The nanobody covers a mostly helical surface of a bacterial PqqD family protein, where hydrophobic side chains lie beside charged residues and short loops. Structures and binding effects alike are computational predictions, and none comes from experiment.

Target sequence: MKFLNKYSSTSQLTKRQALTLIPVKNIESSEEILNSGVVVIRYPVTMRPWIAKWIQRFKEPSPQIGSRKLQLDSLGTEVWKMIDGKRSVRDIVDTFAETHQLEGREAEVAVTQFLRNLGKRGLIGLQG

Starting nanobody: EVQLVESGGGLVQAGGSLRLSCVASGITSLSKNMAWYRQPPGNERDWVATILESYTIYADSVKGRFTVSRDNAKNTLYLQMNSLEPEDTATYYCWDKNRKIWGQGTLVTVSS

This is the structural model for those sequences.
Amino acid sequence: MKFLNKYSSTSQLTKRQALTLIPVKNIESSEEILNSGVVVIRYPVTMRPWIAKWIQRFKEPSPQIGSRKLQLDSLGTEVWKMIDGKRSVRDIVDTFAETHQLEGREAEVAVTQFLRNLGKRGLIGLQG
Amino acid sequence: EVQLVESGGGLVQAGGSLRLSCVASGITSLSKNMAWYRQPPGNERDWVATILESYTIYADSVKGRFTVSRDNAKNTLYLQMNSLEPEDTATYYCWDKNRKIWGQGTLVTVSS
Repeated sequence: MKFLNKYSSTSQLTKRQALTLIPVKNIESSEEILNSGVVVIRYPVTMRPWIAKWIQRFKEPSPQIGSRKLQLDSLGTEVWKMIDGKRSVRDIVDTFAETHQLEGREAEVAVTQFLRNLGKRGLIGLQG
Repeated sequence: EVQLVESGGGLVQAGGSLRLSCVASGITSLSKNMAWYRQPPGNERDWVATILESYTIYADSVKGRFTVSRDNAKNTLYLQMNSLEPEDTATYYCWDKNRKIWGQGTLVTVSS
């Protein structure tokens, strides 16, 4: 069920509407915490449609799906750890702002930028 | 007596570049949390960019064109401004988020 959360995000939500949604981690991803305390995320790479059609023609499922790693920096690790399936984007923004003594707009830009980058990689989705 | 002094402003044509400096005096080290703001003529002061330790964030209107950096040995915060547009015309201020002090400002005028 890899695209259920991304399916919701294809609607043209306003930025304010998106802030009320709840980010959730992709269940197919895994994480490792390095000795430095930062998180490395491992996740599968989805097969491109033309490759899937090619594989079906030859009757042998040769997986073109590999895995990739994404190492987070310390601030990215902090935001990632706040993604618990319960906190909204707004909740994460407010907590990040308080922790780093940022104004709301600054924290909003930082958090939404990070979440957008994760979403583009299929590592999170947004739920209502 | 802690002071922030901005410099590097001036008149530049659209598409041009400027590098602003914010020198801190009266302190031994630059605060980890610093920001750039700008005030266009007749308008309110607006956020431009923030450096949080080594992490940088930018307002959407300047992302990809402006870069914040710091030189801790010189107690100086920089704003590199590329691809300048007339809408970037403003007085630019640095802001020390930890000490809550503003610089005096440096005027940037971008002509069409």

Numbering is sequential along each chain, without an antibody scheme. Substitutions are always in the nanobody, and each variant is compared with the working design, the best so far.

## Position 35

What does Ala35Asn do in CDR1?

Prediction: It greatly weakens binding. Alanine only grazes target Glu106, and the variant has no reliable pose. There may be little room for a larger, polar group.

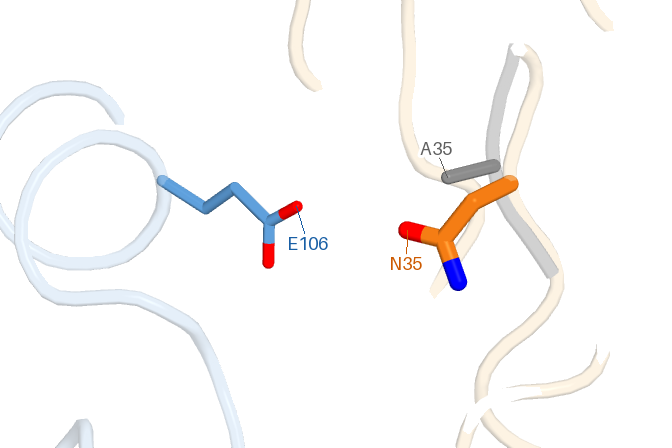
Ala35Asn near target Glu106, with the old side chain gray, the new one orange and target residues blue. Throughout, dashed lines are the polar contacts of just the one model drawn; the description keeps to bonds found in a majority of the models.

## Positions 50 and 58

How does Thr50Gln + Tyr58Phe fare in CDR2?

Prediction: It binds far worse. Thr50 hydrogen-bonds to target Glu106, while Tyr58 hardly reaches target Val109. With no dependable pose, neither substitution can be singled out.

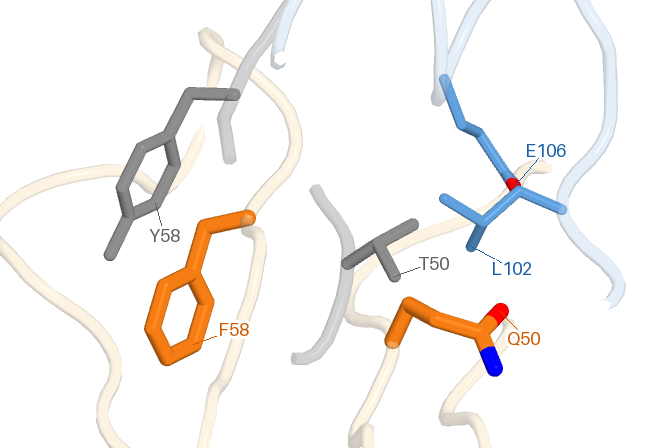
Thr50Gln + Tyr58Phe near target Leu102 and Glu106.

## Positions 56 and 97

What follows from Thr56Glu + Lys97Arg, in CDR2 and CDR3?

Prediction: Binding strengthens, and this becomes the working design. Arg97 keeps lysine's salt bridge to target Glu106 but rests against target Gln101 instead of Leu102. Glu56 brushes target Gln113, where threonine had no steady contact, and nanobody Asn33 gains a hydrogen bond to the backbone of target His100. The credit belongs to the pair.

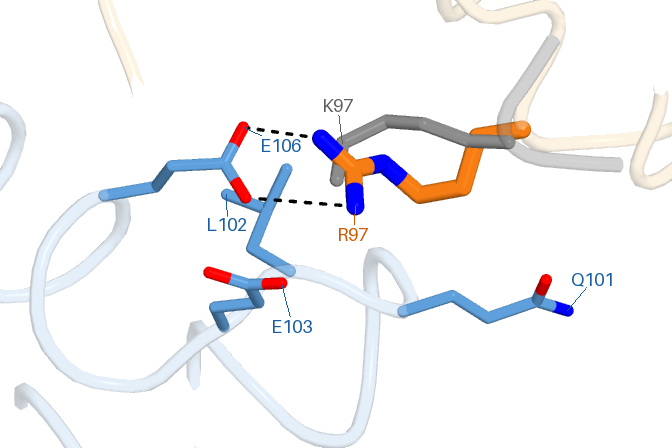
Lys97Arg among target Gln101, Leu102, Glu103 and Glu106.

## Positions 57 and 97

What about Ile57Ser + Arg97Thr, in CDR2 and CDR3?

Prediction: The pair is highly deleterious, leaving no reliable pose. It removes both the isoleucine covering target Val109 and Ala110 and the charge that pairs with target Glu106. Either loss could matter.

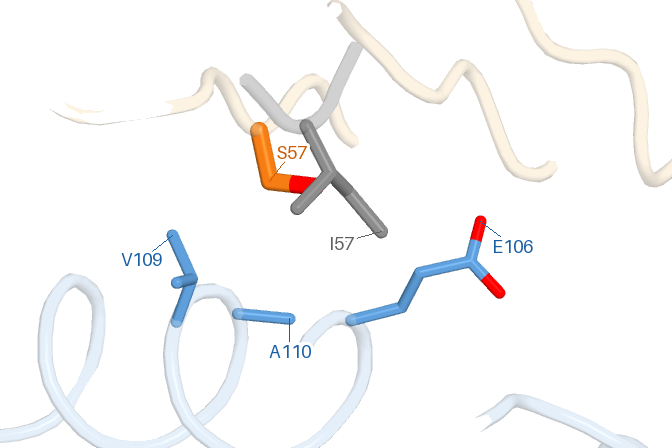
Ile57Ser near target Glu106, Val109 and Ala110.

## Position 50

What does Thr50Ala do?

Prediction: It weakens binding. Alanine lacks the hydroxyl that bonds to target Glu106. Nanobody Tyr37 also loses its hold on target Glu103, and nanobody Asp46 and Glu53 come close to acidic target residues, which may add repulsion.

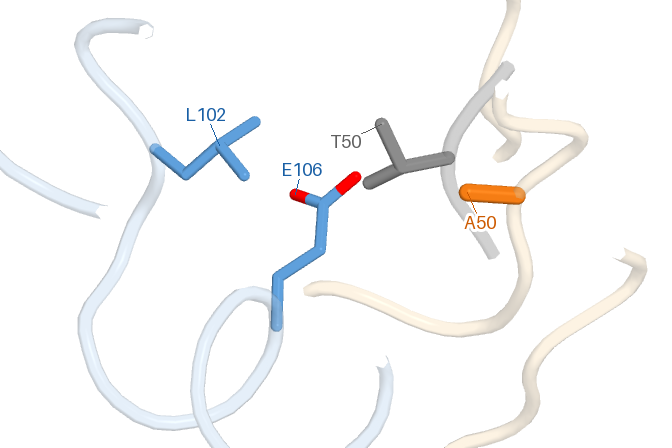
Thr50Ala near target Leu102 and Glu106.

## Positions 50 and 97

How does Thr50Tyr + Arg97Gln compare?

Prediction: It binds much worse, and its pose is uncertain. Both replaced residues engage target Glu106. Tyrosine may be too bulky, and glutamine cannot form a salt bridge, but their effects are inseparable here.

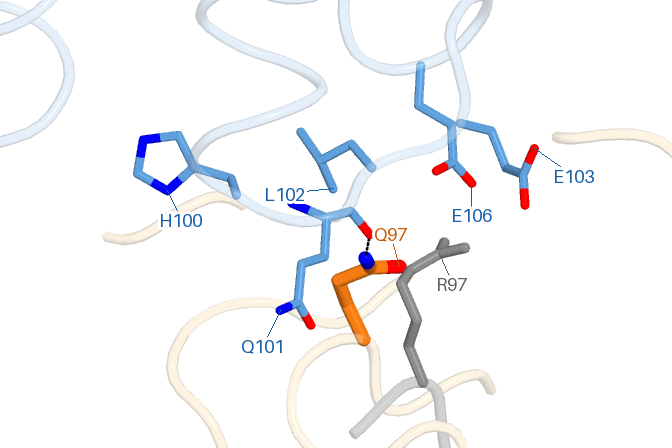
Arg97Gln near target His100, Gln101 and Glu106.

## Position 50

And Thr50Leu?

Prediction: It is harmful. Leucine lies against target Leu102 and gives up the hydrogen bond to target Glu106, although nanobody Tyr37 and Trp47 now bond to that glutamate. Together with the alanine variant, this suggests that threonine's hydroxyl matters.

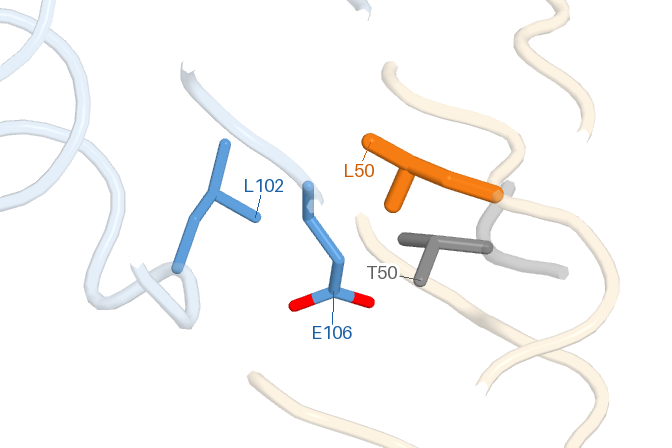
Thr50Leu near target Leu102 and Glu106.

## Position 52

What is the effect of Leu52Tyr in CDR2?

Prediction: Binding weakens. Tyrosine keeps leucine's packing against target Leu75 and His100 and adds a hydrogen bond to the histidine. These contacts do not explain the decline.

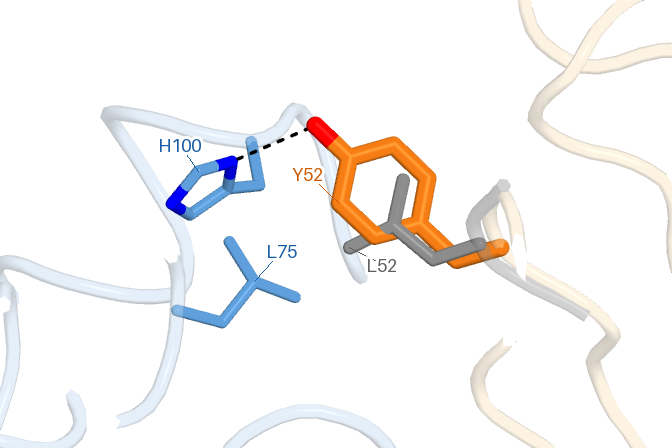
Leu52Tyr near target Leu75 and His100.

## Positions 52 and 59

What happens with Leu52Asn + Ala59Tyr in CDR2?

Prediction: Binding weakens sharply, and no credible pose emerges. Asparagine may cover target Leu75 poorly, or tyrosine may crowd target Arg105, which alanine just reaches.

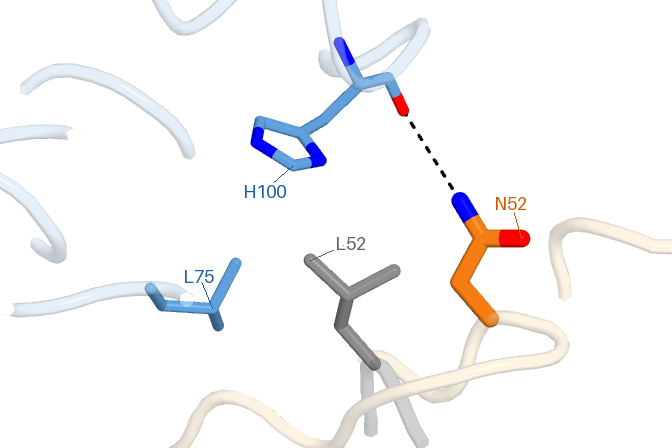
Leu52Asn near target Leu75 and His100.

## Positions 57 and 97

How does Ile57Met + Arg97Asn perform?

Prediction: It is deleterious. Methionine keeps the packing on target Val109 and Ala110 and extends to Glu106. Asn97 bonds to the backbone of target Gln101, but the salt bridge is gone, as is nanobody Tyr37's contact with target Glu103. Those polar losses may outweigh the added packing.

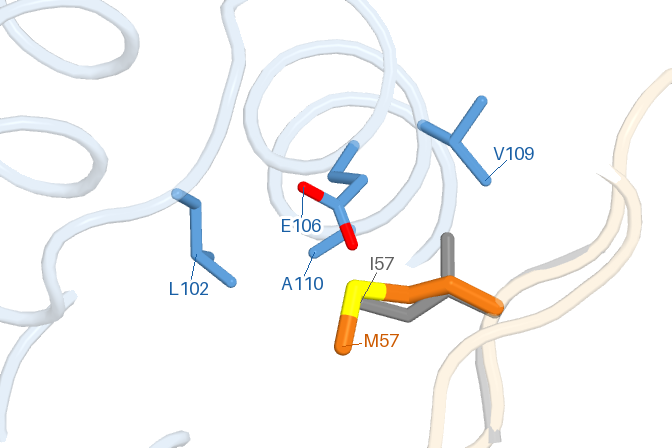
Ile57Met near target Glu106, Val109 and Ala110, with the old binder laid onto the new pose.

## Position 97

What does Arg97Asp do?

Prediction: It is very harmful, and the pose becomes unreliable. An acid replaces the positive partner of target Glu106, with target Glu103 also nearby, so attraction probably turns into repulsion.

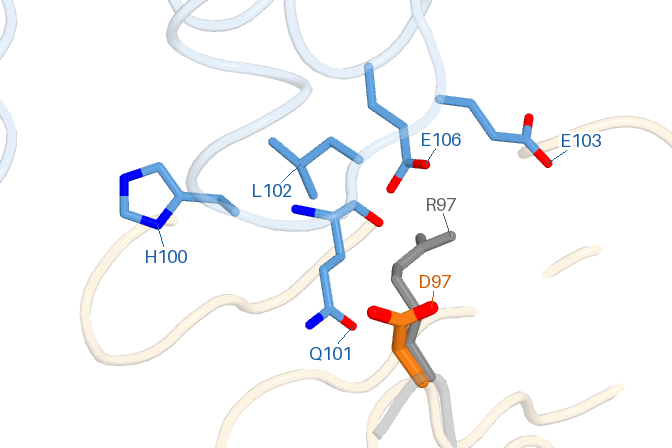
Arg97Asp near target Glu103 and Glu106, with the variant laid onto the earlier design's pose.

## Positions 55 and 97

What comes of Tyr55Phe + Arg97Lys, in CDR2 and CDR3?

Prediction: The variant binds worse. Phenylalanine still meets target Leu75 but, lacking a hydroxyl, loses the hydrogen bond to target Asp73. Lysine keeps the salt bridge while moving from target Gln101 to Leu102. The lost bond is a plausible cause, though neither substitution is isolated.

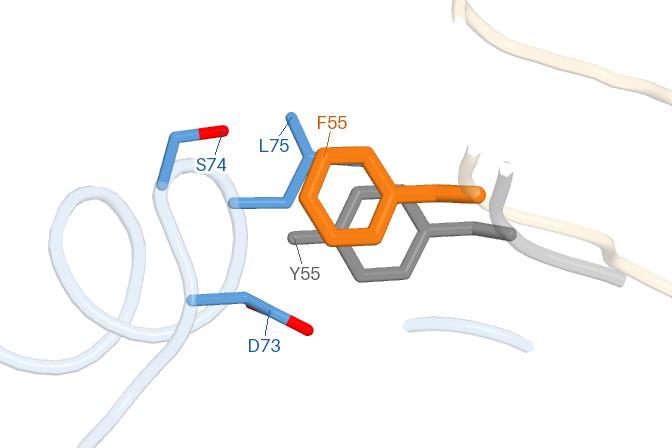
Tyr55Phe near target Asp73, Ser74 and Leu75.

## Position 52

How does Leu52Lys fare?

Prediction: It severely weakens binding. Lysine bonds to the backbone of target His100 but abandons the packing on target Leu75. The pose shifts, and nanobody Tyr37 lets go of target Glu103. A charged side chain seems ill-suited to this partly hydrophobic spot.

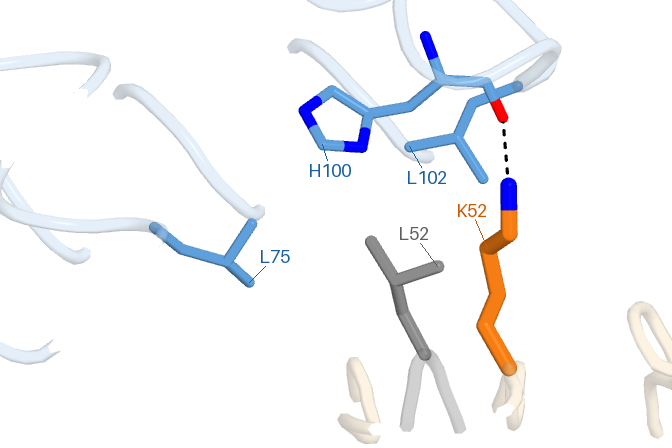
Leu52Lys near target Leu75, His100 and Leu102.

## Positions 33 and 58

What about Asn33Arg + Tyr58Trp, in CDR1 and CDR2?

Prediction: It binds worse. Arg33 hydrogen-bonds to target His100, though no longer to its backbone, and Trp58 stays marginal, as tyrosine was. Nanobody Leu52 and Arg97 lose their packing on target His100 and Gln101, respectively, hinting at a poorer fit along this stretch.

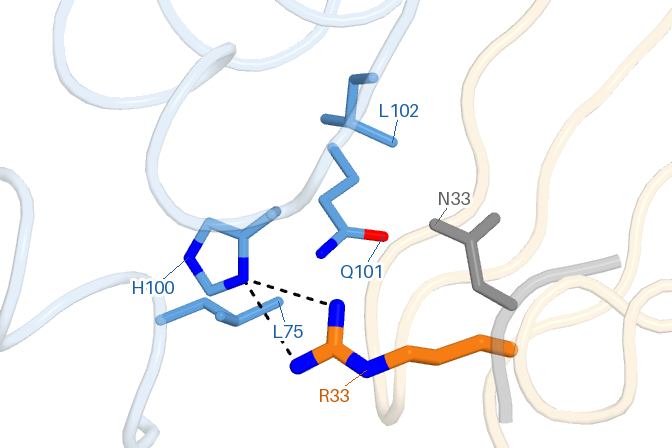
Asn33Arg near target His100, Gln101 and Leu102.

## Position 58

What does Tyr58Gly change?

Prediction: It is essentially neutral, and the working design stays. Tyrosine and glycine both merely skim target Val109, so the ring apparently contributes little.

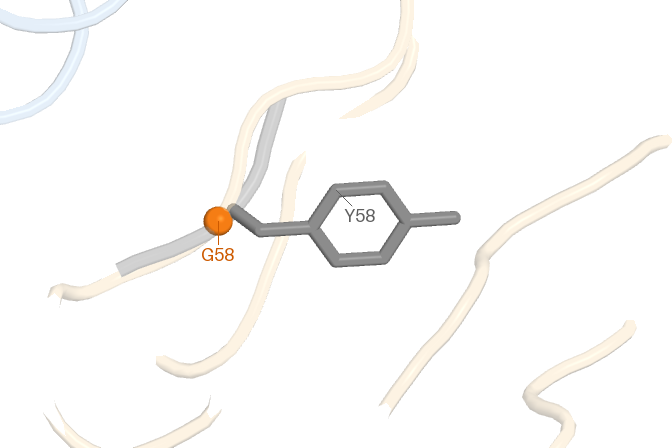
Tyr58Gly, with no target residue close enough to be drawn.

## Positions 50 and 55

How does Thr50Lys + Tyr55Phe compare?

Prediction: It is strongly deleterious, with no trustworthy pose. The hydroxyls that bond to target Glu106 and Asp73 both disappear. Lysine might complement the glutamate's charge, but could be too long for this position.

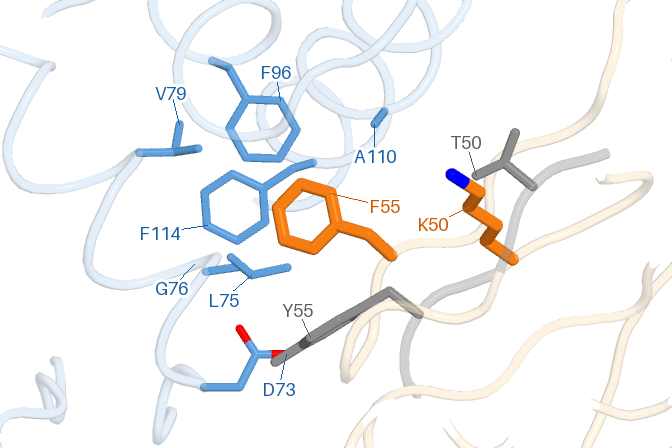
Thr50Lys + Tyr55Phe near target Asp73, Leu75 and Phe96.

## Position 55

What is the effect of Tyr55Trp?

Prediction: It greatly strengthens binding and becomes the working design. Tryptophan retains the hydrogen bond to target Asp73 and the packing on Leu75, and now also meets target Gly76, Phe96, Ala110 and Phe114. Its larger ring probably fills a hydrophobic pocket while still offering a hydrogen-bond donor.

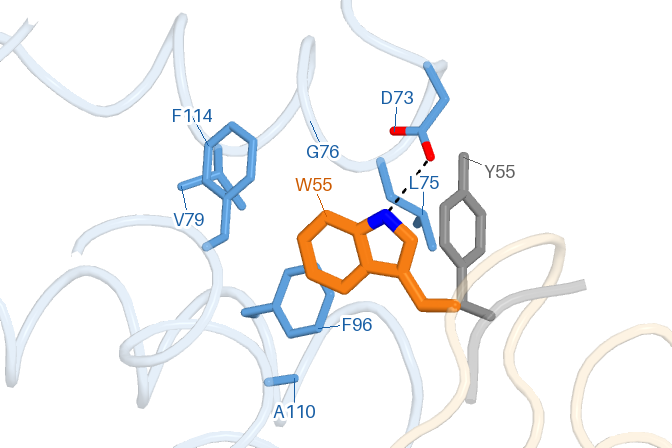
Tyr55Trp among target Asp73, Leu75, Gly76, Phe96, Ala110 and Phe114.

## The resulting design

The best design overall carries Tyr55Trp + Thr56Glu + Lys97Arg. It is predicted to bind far better than the starting nanobody, with a confidently modelled interface.

Final nanobody: EVQLVESGGGLVQAGGSLRLSCVASGITSLSKNMAWYRQPPGNERDWVATILESWEIYADSVKGRFTVSRDNAKNTLYLQMNSLEPEDTATYYCWDRNRKIWGQGTLVTVSS

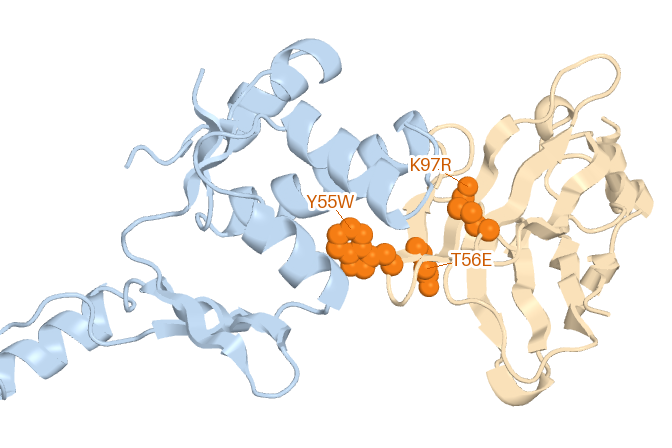
The final complex, with the target pale blue, the nanobody pale orange and side chains that differ from the start as orange spheres.

## What this target wants

The predictions favor hydrophobic coverage beside well-placed polar partners. On the nanobody, position 55 does best with tryptophan, which reaches target Leu75, Phe96 and Phe114 while bonding to Asp73. Leucine suits position 52, against target Leu75 and His100, and isoleucine at 57 covers target Val109 and Ala110. Target Glu106 is best served by a small hydroxyl-bearing side chain at 50 and a positive one at 97.

Unchanged nanobody residues complete the modelled interface: Asn33 bonds to target His100, Tyr37 to target Glu103, and Asp46 pairs with target Arg105, while Trp47 lies across target Arg105, Glu106 and Val109. Position 58 can lose its side chain without apparent cost.

The predictions argue against an acid at 97, lysine or tyrosine at 52, nonpolar replacements at 50 and asparagine at 35. A new hydrogen bond alone does not ensure better predicted binding.